The target is the GrdX protein from Tissierellia.

Target sequence: MSIKIVSNNSLVKEKFDFVEFVDGDYLDVLKTTRDLIHKGSSLVTHPLPASIRMLFSSIRSIVIDDDKKFDENSTLVIEDSIEKYKLTMKNRNIDYKNVKDYEFVDLNLVENALEEYKAFCKM

Starting minibinder sequence: GIFNPFEQFLKAMKKLVKAKGEFSPGRRKHILEIFEDAAEDLEEDDEFPPEIQAEMKDAIRRFAQ

The two are predicted to dock like this:
């Protein structure tokens, strides 16, 4: 499998060796993900969380497949996600005080996504 | 296909409920606040599946215990 995690989360970087680490904030993770999609990667997890409440976190991991399919849907979703992130966060503050807890929650999301992806691939 | 973020978030909540005994009181409080705020946001989202919402509220109740 050609799975890669685009992440600014130190816990994810420590746990997995297939990480494209981003030294930056949420938007930097989105832009790095977009660059990889433009080079042919496909999204596995959605770039934005289910709830905008999670956008108060600067921490994000996005799982992609470096499968070189040049998936048009992934391109549309990441471009829409960047635009929506910018609009949503225009008048909001990032919670930097609780970074460690956000890193922990994000790691849990990554682990669950990887378990689900592996299960699909074995079917 | 791209995994459904509502389903992914619910799955994470359920796993964290099972692990809450390992958390500090401060971490439990912050995670509970995140869950409660997220559930409140999603109640106003017309595209949010009601069955996932019900499961999220149950997970929040169990996490708070």
């Amino acid at each position: 499998m050609s799975i890669k995690i685009v992440s600014n989360n130190s816990l994810v970087k420590e746990k997995f060796d297939f990480v494209e680490f981003v030294d930056g904030d949420y938007l930097d993770v989105l832009k790095t993900t977009r660059d990889l999609i433009h080079k042919g990667s496909s999204l596995v997890t959605h770039p934005l969380p289910a709830s905008i409440r999670m956008l108060f976190s600067s921490i994000r991991s996005i799982v992609i497949d470096d499968d070189k399919k040049f998936d048009e849907n992934s391109t549309l979703v990441i471009e829409d996600s960047i635009e929506k992130y910018k609009l949503t966060m225009k008048n909001r503050n990032i919670d930097y005080k609780n970074v460690k807890d956000y890193e922990f929650v994000d790691l849990n999301l990554v682990e669950n996504a990887l378990e689900e992806y592996k299960a699909f691939c074995k079917m | 296909g791209i995994f459904n973020p509502f389903e992914q978030f619910l799955k994470a909540m359920k796993k964290l409920v099972k692990a809450k005994g390992e958390f500090s009181p401060g971490r439990r409080k912050h995670i509970l606040e995140i869950f409660e705020d997220a559930a409140e946001d999603l109640e106003e989202d017309d595209e949010f599946p009601p069955e996932i919402q019900a499961e999220m509220k149950d997970a929040i109740r169990r996490f708070a215990q």

All structures and binding effects described here are computed, not measured.

Trial 1. The binder's Phe3 forms a backbone hydrogen bond with target Val44 and rests against Val44, Ala113, Glu116 and Tyr117, while its Ile31 touches target Phe104 and Val105. What does F3P+I31L do?

Prediction: The variant underperforms in silico, so the starting design remains the template for the next mutations. Pro3 only grazes target Val44 and His46, and Leu31 loosens against its partners. Proline has no backbone NH and little reach, a likely liability here, though the mutations are not separated.

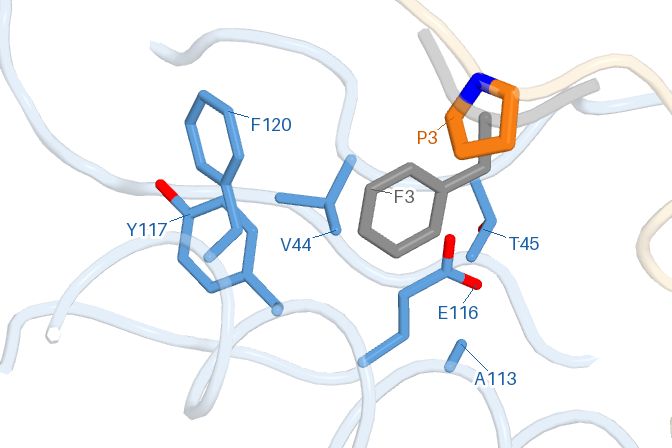
F3P near target Val44, Ala113, Glu116 and Tyr117, with the old side chain gray, the new one orange and target residues blue. Throughout, dashed lines are the polar contacts of just the one model drawn; only those that persist from model to model count as bonds in the text.

Trial 2. Binder Pro5 lies against target His46 and Ala50, Asp37 forms a salt bridge with target Arg53, and Ala38 skims Ser51 and Arg53. How does P5R+D37F+A38Y fare?

Prediction: The combination is predicted to be damaging. Arg5 keeps proline's partners, and the new rings reach target Phe56 and Met54. However, the salt bridge to Arg53 passes to binder Glu40, and His30 loses target Asn98. The added bulk may shift the second helix.

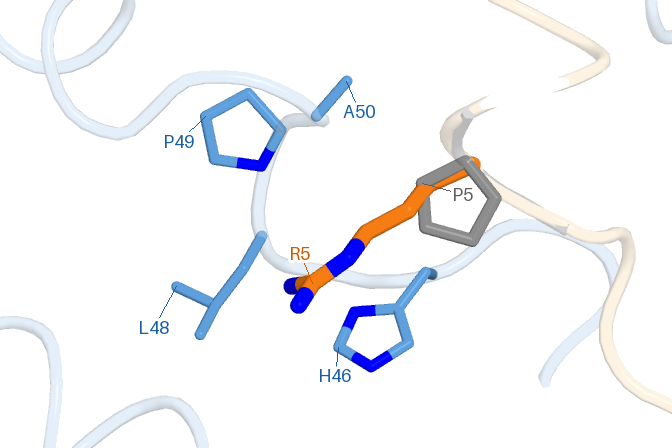
P5R beside target His46, Leu48, Pro49 and Ala50.

Trial 3. Pro5, in the binder's first helix, touches target His46 and Ala50. What about P5I alone?

Prediction: It is predicted to be tolerated, with no gain, and the template stays. Ile5 meets the same residues, suggesting that another nonpolar side chain can stand in for the proline ring.

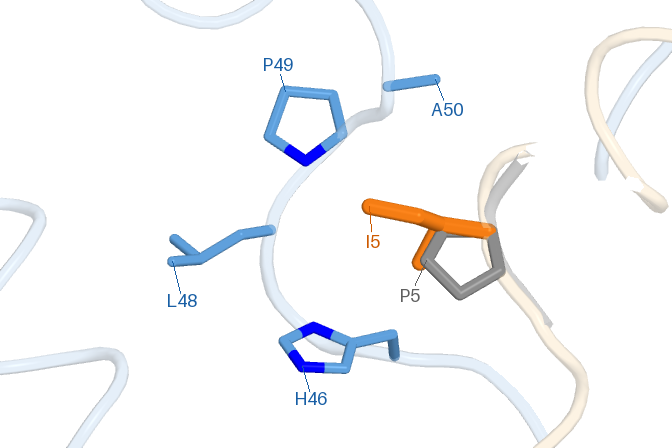
P5I beside target His46 and Ala50.

Trial 4. Binder Phe9 sits against target Ala50 and Met54. What follows from F9M?

Prediction: F9M outperforms the template in silico and is carried forward. Met9 retains Ala50 but gives up Met54, while binder Ile34 gains target Val105. A flexible side chain may let the helices settle more closely than a rigid ring does.

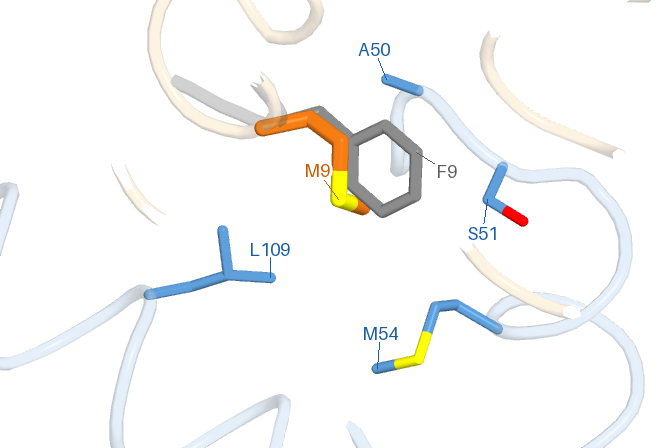
F9M near target Ala50, Met54 and Leu109.

Trial 5. Binder Ile2 touches target Leu43, Thr45, His46 and Val77. Ile34 lies among target Arg53, Met54, Tyr102 and Val105, and Ala38 against Ala50 and Ser51. What is the effect of I2V+I34V+A38L?

Prediction: The set is predicted to be severely damaging and is dropped. The shorter Val2 and Val34 lose target Val77 and Val105, respectively, and Leu38 loses Ser51. Underfilled hydrophobic sites or crowding at position 38 could be responsible.

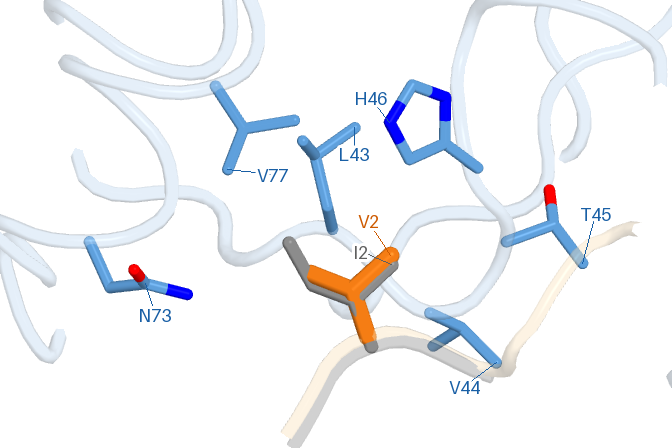
I2V among target Leu43, Thr45, His46 and Val77.

Trial 6. Binder Pro5 contacts target His46 and Ala50, and Glu33 forms a salt bridge with target Arg53. How does P5K+E33R compare?

Prediction: It underperforms by a wide margin in silico. Lys5 keeps the old contacts, but Arg33 finds no lasting partner, and binder Ile34 loses target Arg53, Val105 and a backbone hydrogen bond to Ser51. Repulsion from Arg53 is plausible, although Lys5 may contribute.

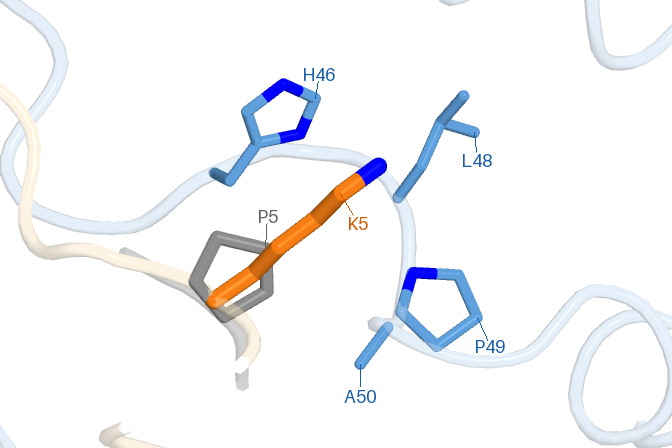
P5K beside target His46 and Ala50.

Trial 7. Pro25, in the binder's second helix, has no persistent partner on the target. Does P25A change anything?

Prediction: The mutation is neutral in silico and is not kept. Ala25 also stays clear of the target, which probably explains the indifference.

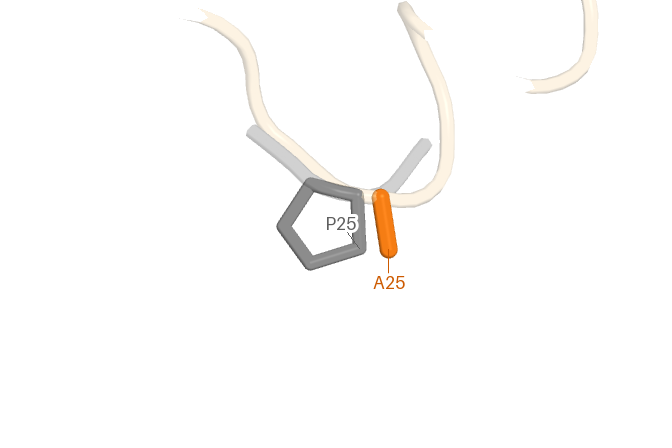
P25A, with no target residue close enough to be drawn.

Trial 8. Binder His30 hydrogen-bonds to target Asn98 and Asp101, and Asp41 to the backbone of target Ile52. What comes of H30V+D41Q?

Prediction: The pair is predicted to be advantageous and becomes the template. Val30 trades the hydrogen bonds for nonpolar contact with target Asn98, Asp101 and Tyr102. Gln41 only brushes target Ala50 and Ile52, while binder Asp37 gains Ser51. The second helix may fit better, but neither mutation can be credited alone.

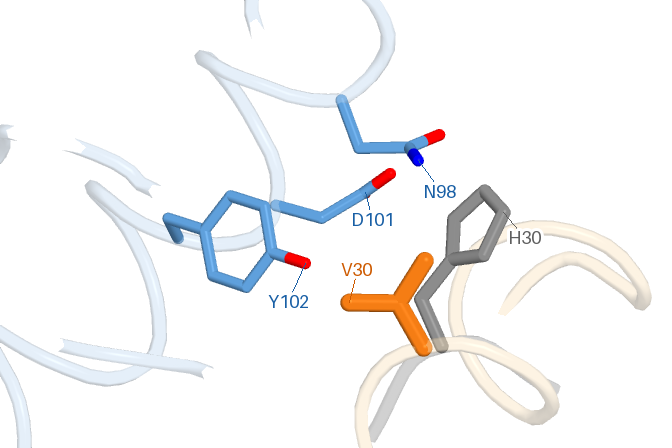
H30V beside target Asn98, Asp101 and Tyr102.

Trial 9. Binder Pro5 touches target His46 and Ala50, Phe6 also touches Ala50, and Ile31 rests on target Phe104. How does P5G+F6L+I31V perform?

Prediction: The model finds it strongly damaging. Leu6 keeps Ala50, but Gly5 loses His46 and Val31 loses Phe104, leaving only faint contacts. Each mutation shrinks a side chain, so lost hydrophobic surface is a likely cause, perhaps compounded by glycine's flexibility.

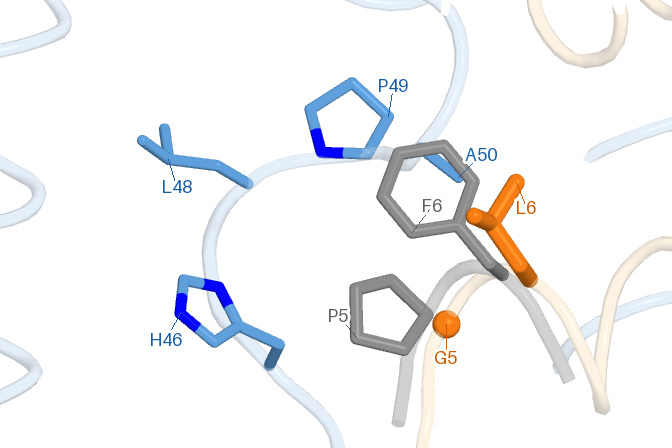
P5G and F6L near target His46 and Ala50.

Trial 10. Binder Phe3 spans target Val44, Ala113, Glu116 and Tyr117, Gln8 hydrogen-bonds to target Glu116, and Lys15 skims Asn112. What does F3H+Q8E+K15R do?

Prediction: This variant underperforms in silico, even though Arg15 bonds to target Asn112 and Glu115. His3 keeps the backbone hydrogen bond to Val44 but loses Tyr117, and Glu8 loses its bond to Glu116. A more polar ring, or an acid near Glu116, may outweigh the gains.

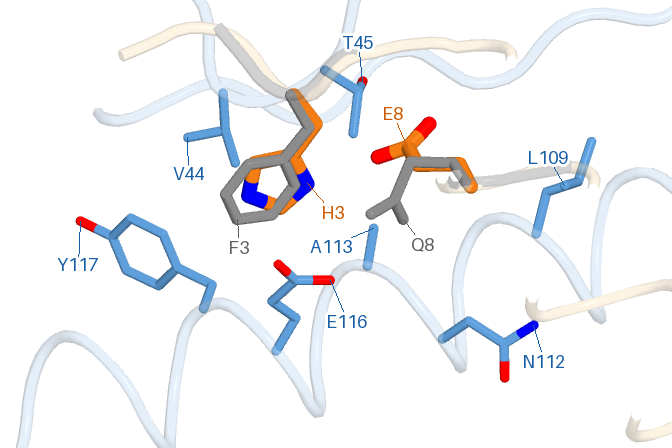
F3H and Q8E near target Val44, Ala113, Glu116 and Tyr117.

Trial 11. Binder Ala12 contacts target Leu109, Phe23 contacts Phe104, and Glu33 now only grazes Arg53. What results from A12V+F23M+E33G?

Prediction: Together they outperform the template in silico and are all carried forward. Val12 reaches target Asn108 as well as Leu109, Met23 keeps Phe104, and the Gly33 backbone hydrogen-bonds to Arg53. Binder Gln8 and Lys15 gain bonds to target Asn112 and Asn108. A snugger fit along this target helix may help, though individual contributions are unknown.

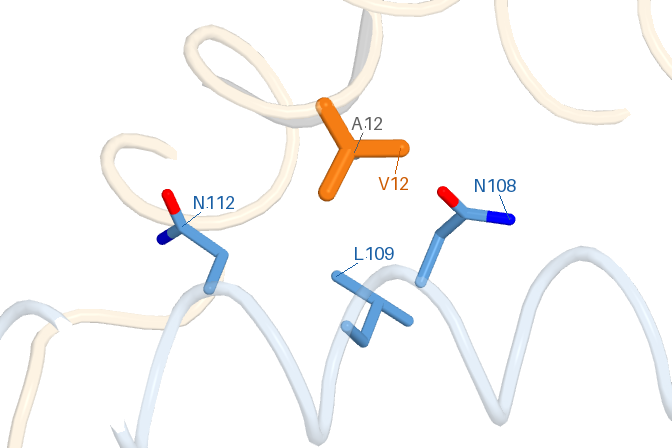
A12V beside target Asn108, Leu109 and Asn112.

Trial 12. Binder Arg27 forms a salt bridge with target Asp101, bonds to the Lys100 backbone and leans on Phe104. Phe6 touches target Ala50, and Ile31 touches Phe104 and Val105. How does F6V+R27D+I31L fare?

Prediction: These mutations are predicted to be damaging. Asp27 puts a negative charge beside target Asp101, and Val6 scarcely reaches Ala50, whereas Leu31 keeps its partners. Swapping attraction for repulsion is the most obvious explanation, but it is not tested alone.

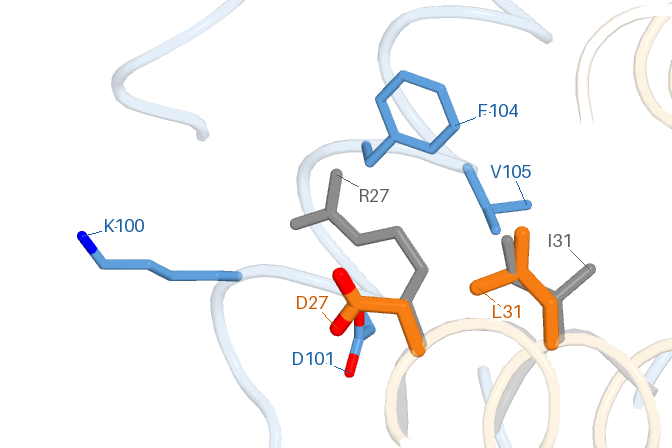
R27D and I31L near target Lys100, Asp101, Phe104 and Val105.

Trial 13. Binder Phe3 lies between target Val44 and Tyr117, Gln8 hydrogen-bonds to target Asn112 and Glu116, and Asp58 is away from the interface. What is the effect of F3M+Q8N+D58E?

Prediction: The variant matches the template in silico and is not adopted. Met3 reproduces phenylalanine's contacts, Asn8 bonds to target Asn112 and the Leu109 backbone, and Glu58 remains uninvolved. The replacements seem to do equivalent work.

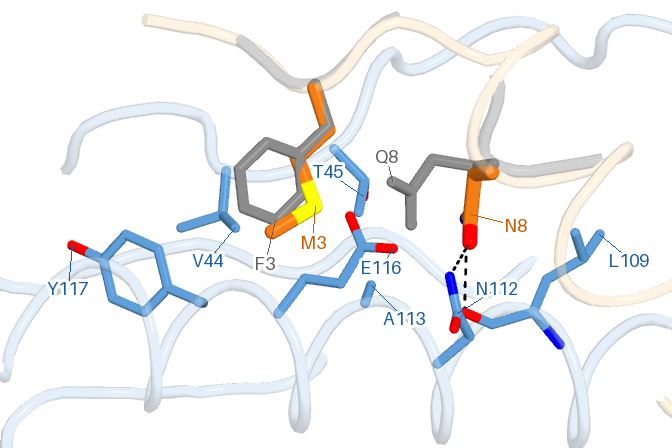
F3M and Q8N near target Val44, Leu109, Asn112 and Tyr117.

Trial 14. Binder Leu16 rests against target Phe104. What happens with L16M?

Prediction: It is predicted to be tolerated, leaving the template unchanged. Met16 also reaches target Val105 and Asn108, while binder Lys15 switches from target Asn108 and Glu111 to Asn112 and Glu115. The broader contact brings no computed advantage.

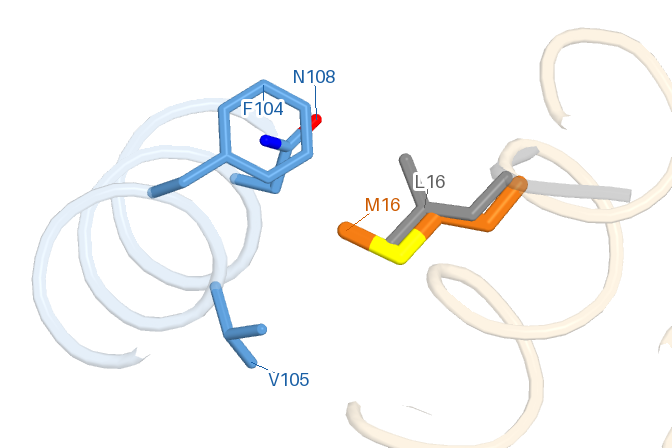
L16M beside target Phe104, Val105 and Asn108.

Trial 15. Binder Phe3 again starts against target Val44, Ala113, Glu116 and Tyr117, with Gln8 bonded to Asn112 and Glu116. What about F3M+Q8N, leaving Asp58 in place?

Prediction: The pair is neutral in silico and is set aside. Met3 keeps the backbone bond to target Val44 but now lies against Thr45, Ala113 and Glu116, and Asn8 bonds as before. D58E therefore seems to have masked no effect.

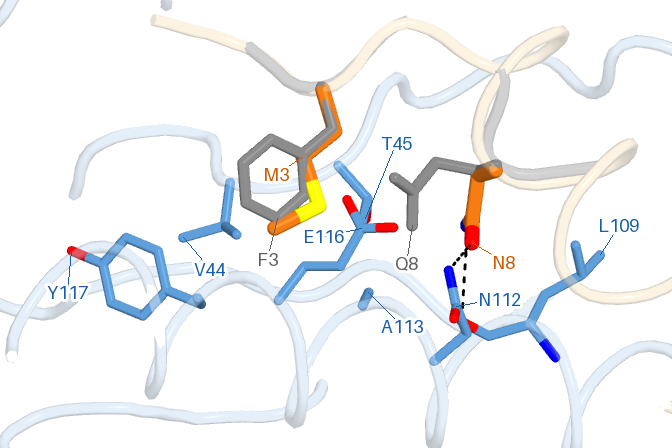
F3M and Q8N near target Thr45, Leu109, Asn112 and Glu116.

Trial 16. Binder Phe3 combines a backbone bond to target Val44 with side-chain contacts extending to Tyr117. How does F3M perform by itself?

Prediction: The model finds it tolerated but no better, so Phe3 stays. Met3 preserves all these contacts, although binder Gln41 loses a bond to the target Ile52 backbone. The site appears to accept a large hydrophobic side chain, aromatic or not.

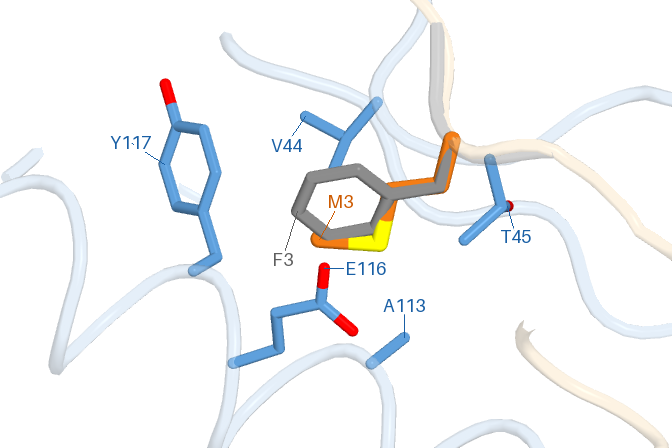
F3M among target Val44, Ala113, Glu116 and Tyr117.

Trial 17. Binder Met23, Arg27 and Ile31 all touch target Phe104. Arg27 also engages target Lys100 and Asp101, and Ile31 touches Val105. What does M23F+R27Y+I31T do?

Prediction: The combination falls far short of the template in silico. Phe23 keeps target Phe104, but Tyr27 and Thr31 both lose it, merely brushing Asp101 and Val105, respectively. Losing the salt bridge along with the hydrophobic cover probably explains the drop.

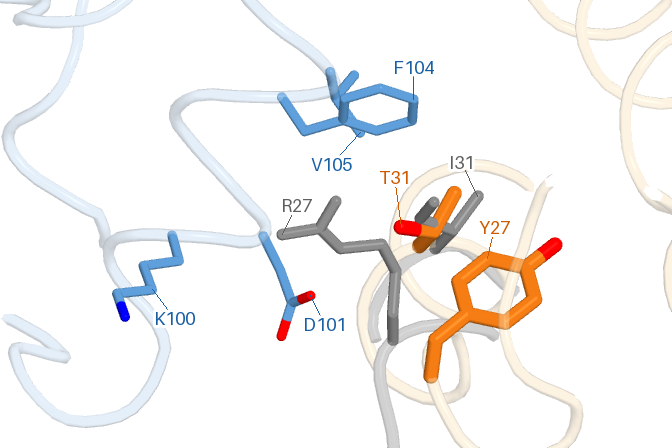
R27Y and I31T near target Asp101, Phe104 and Val105.

Trial 18. Binder Ile31 contacts target Phe104 and Val105. What is the effect of I31L alone?

Prediction: It is predicted to be tolerated, without displacing the template. Leu31 holds both partners, though binder Ile34 loses Val105. This suggests that the accompanying mutations drive the losses in trials 1 and 12.

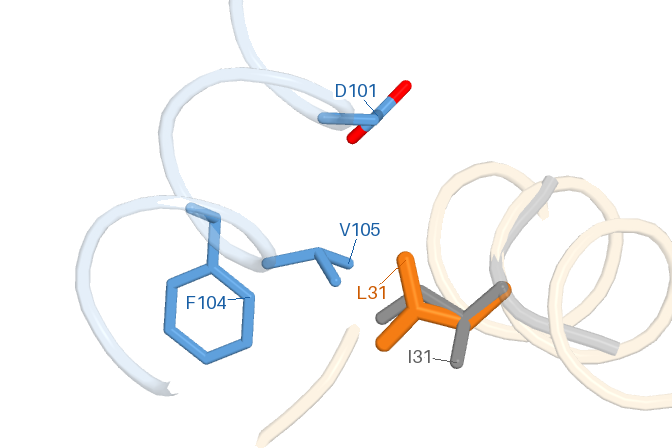
I31L beside target Asp101, Phe104 and Val105.

The best design is the template from trial 11, carrying F9M+A12V+F23M+H30V+E33G+D41Q. It far outperforms the starting design in silico, and its interface is modelled with confidence.

Final sequence: GIFNPFEQMLKVMKKLVKAKGEMSPGRRKVILGIFEDAAEQLEEDDEFPPEIQAEMKDAIRRFAQ

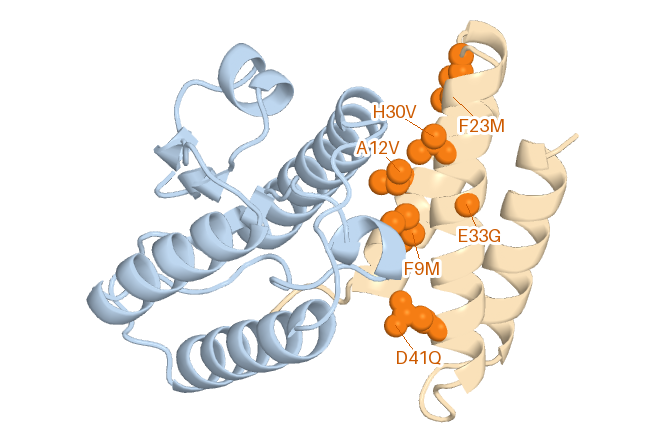
The final complex, with the target pale blue, the binder pale orange and side chains that differ from the start as orange spheres.

The predictions favor a largely hydrophobic binding face with well-placed charges. Binder Ile2 reaches target Val77, and position 3 suits phenylalanine or methionine, with a backbone hydrogen bond to target Val44. Around target Ala50, they favor proline or isoleucine at binder position 5, retaining Phe6 and the small Ala38, and methionine over phenylalanine at position 9.

Target Phe104, Val105 and Leu109 suit nonpolar partners: binder Val12, leucine or methionine at 16, Met23, isoleucine or leucine at 31, and Ile34. Binder Arg27 complements target Asp101, Asp37 complements Arg53, and an uncharged amide at position 8 bonds to Asn112. Val12, Met23, Val30, Gly33 and Gln41 are supported only as parts of combinations.

The predictions disfavor proline or histidine at binder position 3, smaller side chains at 2, 5, 6, 31 and 34, bulk at 38, and replacing Arg27 or Asp37. They also disfavor acids beside target Asp101 or Glu116 and a positive charge beside Arg53. Each of these warnings comes from grouped mutations, so none is established individually.